A loop glutamate, paired with an arginine of the starting antibody, marks the modelled binding site on this target, a cupin-superfamily mannose-6-phosphate isomerase from Actinomycetes. All structures and outcomes below were computed rather than measured, and real binding may differ.

Target sequence: MKPFVLDRPDGRDDGEDWTENYEELPGAANVSIILESTTKAGVGPRLHQHPYAETFIIRRGSATFTVGEDQIEAHAGQVLVVPASTPHKFSTGESGYEAVHIHANPRFVTEWLE

Starting antibody Fv: VH: QVQLQESGPGLVKPSETLSLTCTVSGFSVGKAFLHWVRQAPGKGLEWLGVILLKGITYYNTPFTSRLTISVDTSKNQFSLKLSSVTAADTAVYYCARMWPLRRQHWGQGTLVTVSS VL: EIVLTQSPDFQSVTPKEKVTITCRASQSVFEALHWYQQKPDQSPKLLIKHANQLISGIPSRFSGSGSGTDFTLTINSLEAEDAATYYCQQIFPFPQTFGQGTKLEIK

Binder residues carry H: for the heavy chain or L: for the light chain, target residues have no prefix, and numbering is sequential along each chain. Initially, that glutamate, E69, formed a salt bridge with H:R97, while CDR-H2 lay along W112 to E114 and light-chain phenylalanines covered P51 and E111. Each variant was compared with the working design, the best so far, and only improvements were carried forward.

## Round 1: L:H50L

L:H50L was predicted to be advantageous and entered the working design. The CDR-L2 histidine had only grazed A84 and S85, whereas leucine packed against S85, perhaps fitting this loop more snugly in that pose. Elsewhere, H:F33 gained contact with L47 and H:W99 left Q49.

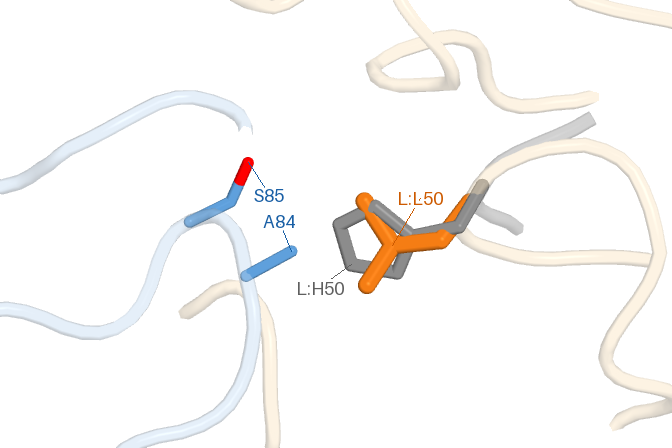
L:H50L beside A84 and S85, with the old side chain gray, the new one orange and target residues blue. Throughout, dashed lines are the polar contacts of just the one model drawn; the text goes by what most predictions agree on, which may be fewer bonds.

## Round 2: H:R97K

H:R97K was predicted to be tolerated, without benefit, and arginine stayed. Lysine preserved the charge at this CDR-H3 position but lost the salt bridge to E69, suggesting that this particular ion pair contributed little net stability.

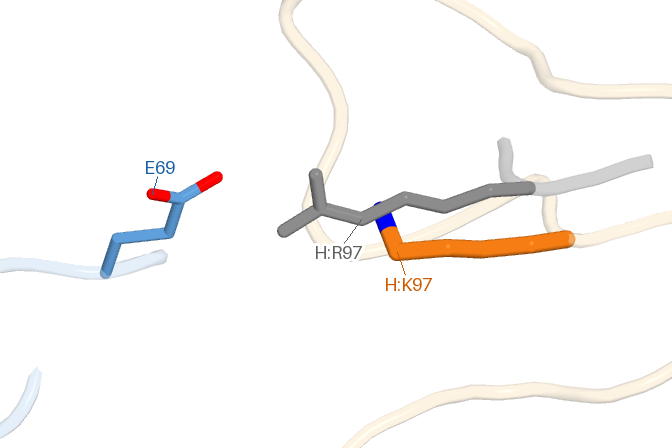
H:R97K near target E69.

## Round 3: H:P100T

H:P100T scored level with the working design and was not adopted. The CDR-H3 proline had no consistent contact at this stage, while threonine met S85 and hydrogen-bonded to T86. H:F33 and H:Y58 also gained hydrogen bonds, but lost packing at L47, L113 and E114 may have offset these additions.

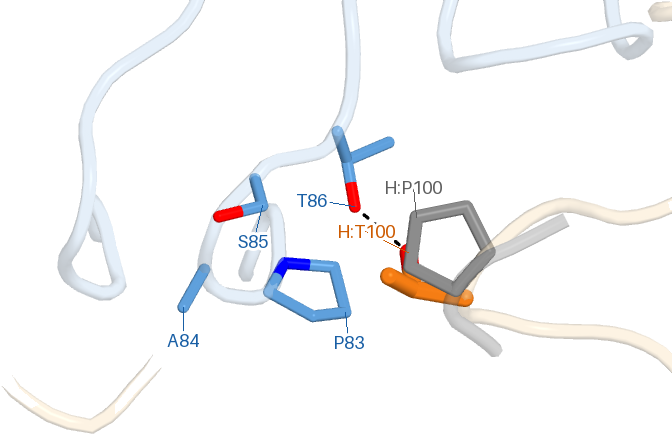
H:P100T near target P83 to T86, with the old binder laid onto the new pose.

## Round 4: L:F94P

The calculation strongly disfavored L:F94P. The CDR-L3 phenylalanine had rested against E111 and hydrogen-bonded to it through its own backbone, whereas the variant could not be placed reliably. Proline lacks both an aromatic ring and an amide hydrogen, so it may have disrupted both interactions.

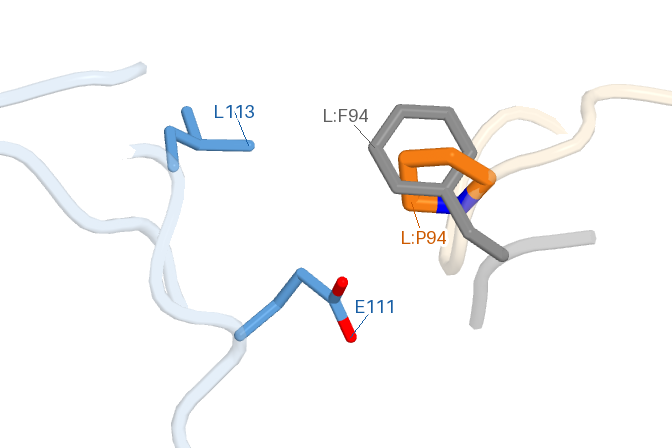
L:F94P with target E111 and L113.

## Round 5: H:K54R/L:E31D

H:K54R/L:E31D scored far below the working design. H:K54 in CDR-H2 had contacted E114, and L:E31 in CDR-L1 had brushed P51. The variant adopted a different pose, in which L:D31 hydrogen-bonded to the G27 backbone. H:R54 met P9 and W18 and formed a salt bridge with E20, but approached the similarly charged R8. Conserving charge thus did not conserve the pose, although neither edit could be blamed individually.

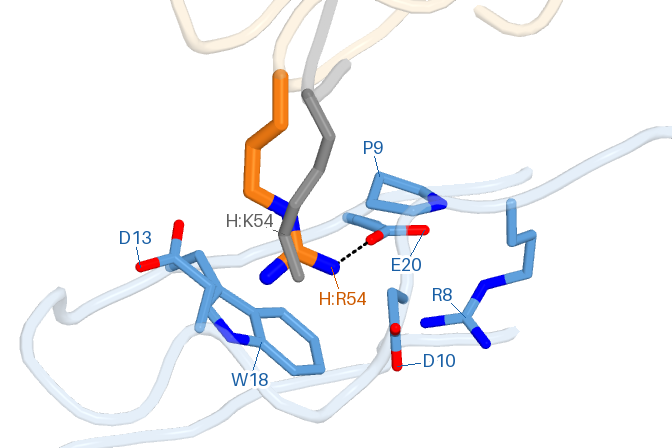
H:K54R near target R8, P9, W18 and E20, with the old binder laid onto the new pose.

## Round 6: H:L53Q/L:L50Q

H:L53Q/L:L50Q was predicted to destabilize the complex severely. H:L53 in CDR-H2 had lain against L47, and L:L50 against S85. With both replaced, no dependable pose emerged. Polar amides may have been poor substitutes for nonpolar packing, but the two effects were not separated.

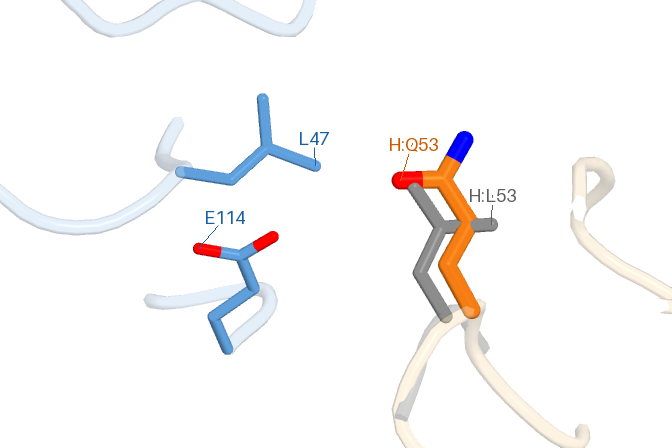
H:L53Q near target L47 and E114, with the variant laid onto the earlier pose.

## Round 7: L:F92P

L:F92P was expected to reduce affinity sharply. This CDR-L3 ring had spanned P51, V109 and E111, and the variant's position on the target was uncertain. Proline probably removed a broad packing surface and may also have distorted the loop.

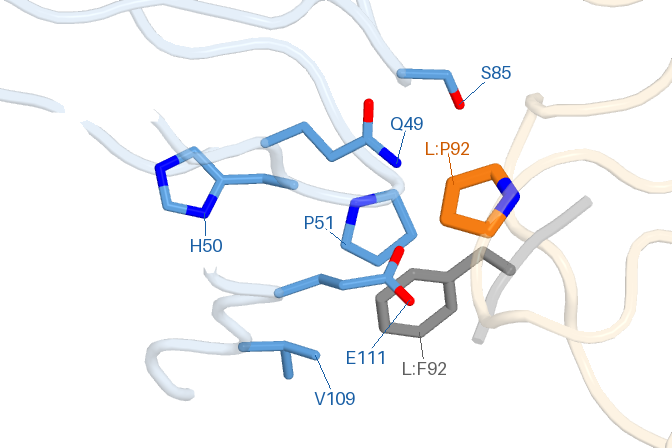
L:F92P among target residues including P51, V109 and E111.

## Round 8: L:F94H

L:F94H was predicted to be highly damaging. No well-defined arrangement replaced the phenylalanine's contacts with E111. Histidine retains a ring and a backbone amide hydrogen, so the size or hydrophobicity of phenylalanine appeared to matter.

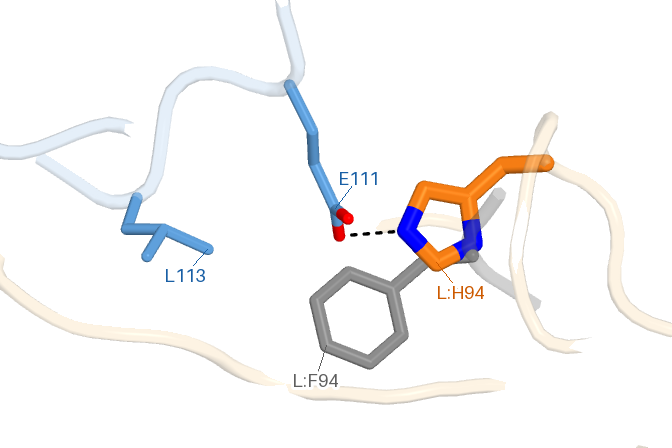
L:F94H beside target E111 and L113.

## Round 9: L:F94R

L:F94R also scored far below the working design. Arginine could in principle have paired with E111, where phenylalanine had packed, yet no reliable complex was obtained. Together with the proline and histidine variants, this suggested a need for a large nonpolar side chain.

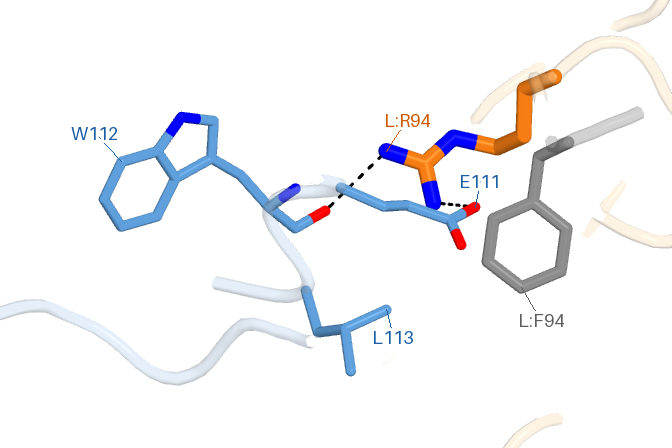
L:F94R with target E111, W112 and L113.

## Round 10: H:Y58K/L:A32N

H:Y58K/L:A32N was expected to enhance affinity, and both edits joined the working design. In CDR-H2, a tyrosine hydrogen bond to the W112 backbone gave way to lysine packing against L113. In CDR-L1, alanine had scarcely reached S85, whereas asparagine lay against P51 and hydrogen-bonded to its backbone and to S85.

The pose shifted, and H:F33 exchanged L47 and L113 for G68 and E69, adding a backbone hydrogen bond to the latter, while H:K54 left E114. An amide bridging two target loops was a plausible source of the gain, but neither edit was tested alone.

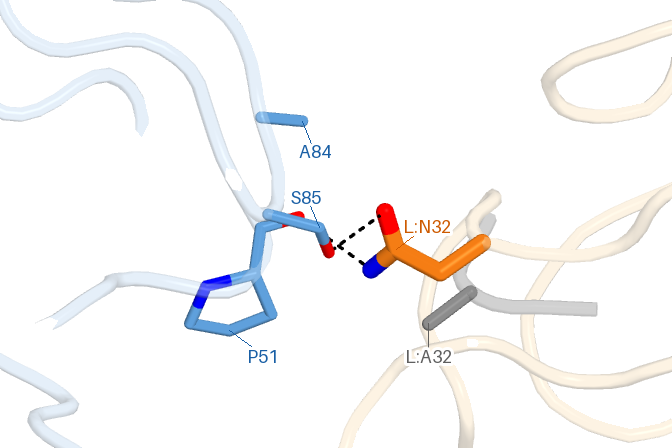
L:A32N with target P51, A84 and S85.

## Round 11: L:L50H

The reversion L:L50H was predicted to be tolerated but brought no gain, so leucine remained. In the shifted pose, leucine no longer held a steady contact, and histidine only skimmed A84 and S85. Leucine's earlier advantage therefore seemed to depend on the pose.

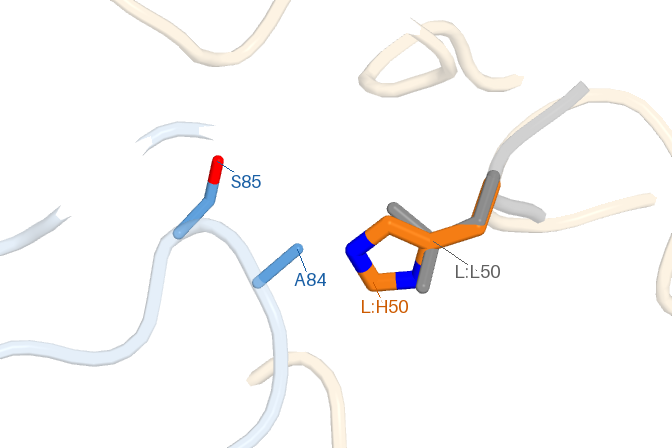
L:L50H beside target A84 and S85.

## Round 12: H:W99G

The calculation favored H:W99G, which was carried forward. The CDR-H3 tryptophan had covered G68 and T86, whereas glycine made only marginal contact with E69, and neighboring H:P100 now reached G68. Removing bulk or freeing the backbone may have let the loop settle better against the target.

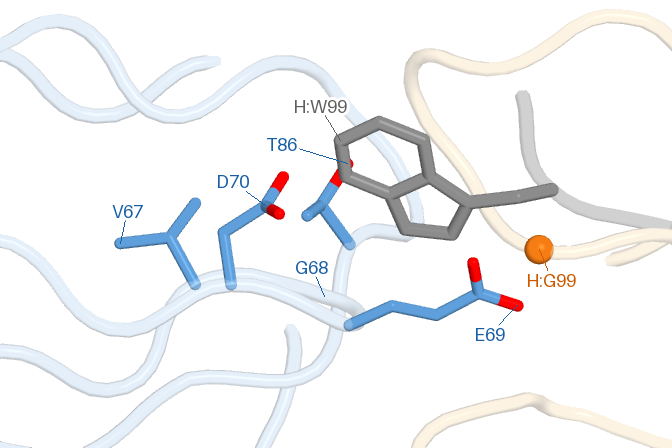
H:W99G near target V67 to D70 and T86.

## Round 13: H:A32R/L:F92V

H:A32R/L:F92V scored below the working design. In CDR-H1, arginine turned a glancing contact with E69 into packing and a salt bridge. L:F92 by now covered Q49, H50, P51 and E111, and valine kept Q49 and P51 and added S85, but lost the others. H:P100 also left G68, while L:F30 gained Y52 and N105. Losing the ring may have outweighed the new ion pair, although the arginine could itself have been unfavorable.

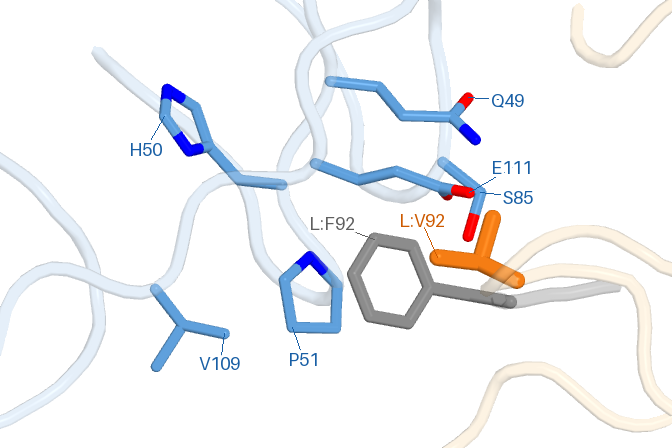
L:F92V among target Q49, H50, P51, S85, V109 and E111.

## Round 14: H:G99R

H:G99R was predicted to destabilize the complex. Arginine contacted E69 more fully than glycine had, but formed no salt bridge. Despite new packing by H:L52 and H:L101, H:P100 lost G68 and H:R102 lost its salt bridge to E69. As with tryptophan, a large side chain here appeared to hinder its neighbors.

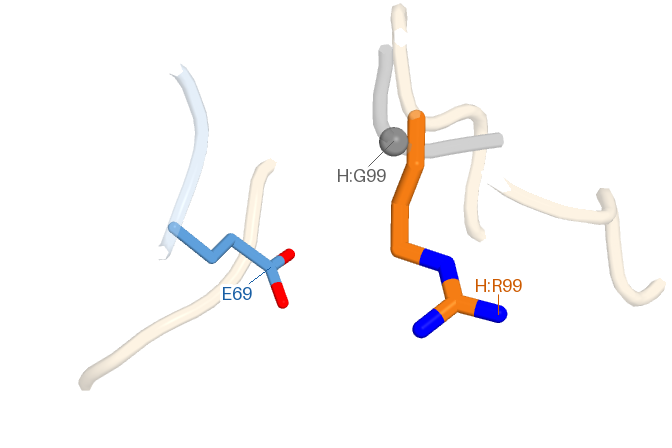
H:G99R beside target E69.

## Round 15: H:R102G/L:F92I

H:R102G/L:F92I was strongly disfavored by the calculation. Glycine removed the CDR-H3 arginine's salt bridges to E69 and D70, although H:R103 took up E69. Isoleucine retained Q49, H50 and P51 but traded E111 for S85, and L:N32 lost its packing against P51. Either the lost charge pairing or the altered light-chain packing could have explained the drop.

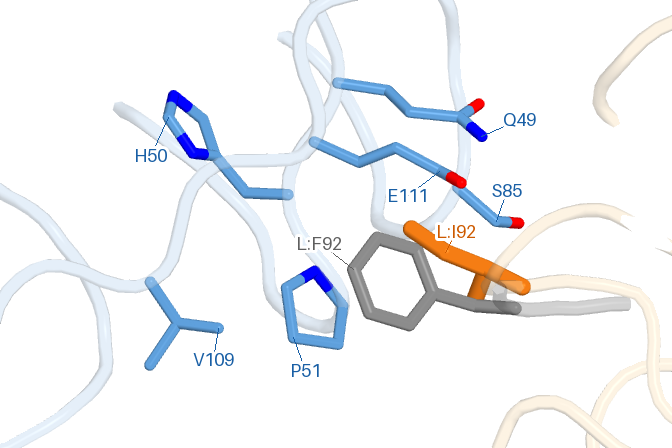
L:F92I among target Q49, H50, P51, S85, V109 and E111.

## Round 16: H:P100N

H:P100N was expected to leave affinity about unchanged and was not retained. Proline's packing against G68 and T86 was replaced by hydrogen bonds to the A84 and S85 backbones, while H:L101 gained V67 and T86. The two arrangements appeared roughly equivalent.

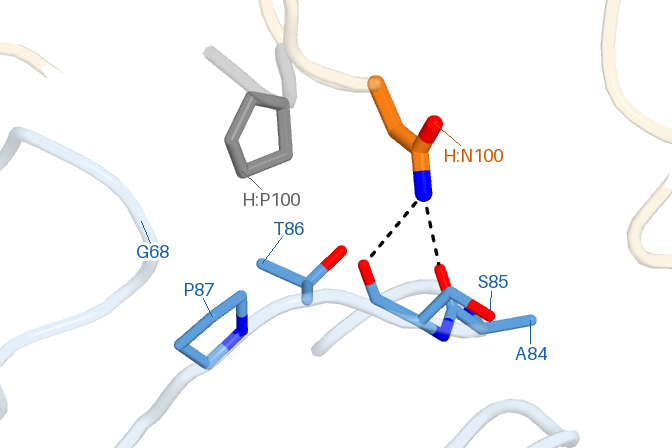
H:P100N near target G68 and A84 to P87.

## Best design and interface preferences

The best design came from round 12, carried H:Y58K/H:W99G/L:A32N/L:H50L, and scored far above the start, with a confidently predicted interface.

Final sequence: VH: QVQLQESGPGLVKPSETLSLTCTVSGFSVGKAFLHWVRQAPGKGLEWLGVILLKGITKYNTPFTSRLTISVDTSKNQFSLKLSSVTAADTAVYYCARMGPLRRQHWGQGTLVTVSS VL: EIVLTQSPDFQSVTPKEKVTITCRASQSVFENLHWYQQKPDQSPKLLIKLANQLISGIPSRFSGSGSGTDFTLTINSLEAEDAATYYCQQIFPFPQTFGQGTKLEIK

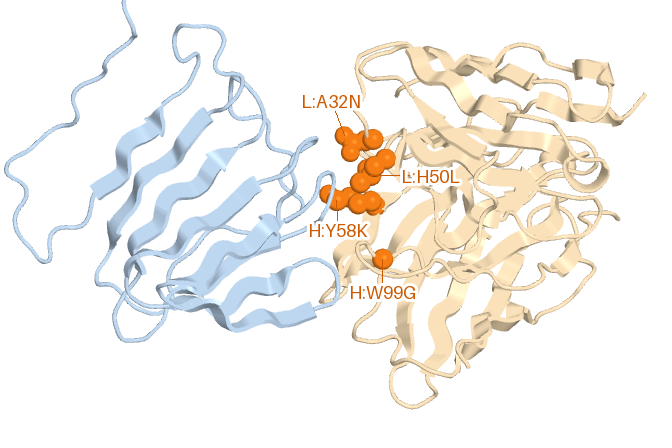
The final complex, with the target pale blue, the binder pale orange and side chains differing from the start as orange spheres.

The predictions favored phenylalanines in CDR-L3, with L:F94 against E111 and L113 and L:F92 across Q49 to P51 and E111. The evidence was clearest at L:94, since aliphatic replacements at L:92 came only in paired edits. They also favored, as a pair, a hydrogen-bonding asparagine at L:32 between P51 and S85 and a lysine at H:58 against L113.

Around the acidic E69 and D70, the preferred arrangement combined aromatic packing by H:F33, salt bridges from H:R102 and H:R97, and glycine at H:99. Lysine at H:97, threonine or asparagine at H:100 and, in the later pose, histidine at L:50 were tolerated. The calculations argued against proline at either CDR-L3 phenylalanine, polar or charged residues at L:94, bulk at H:99, and the combinations H:L53Q/L:L50Q, H:K54R/L:E31D, H:A32R/L:F92V and H:R102G/L:F92I.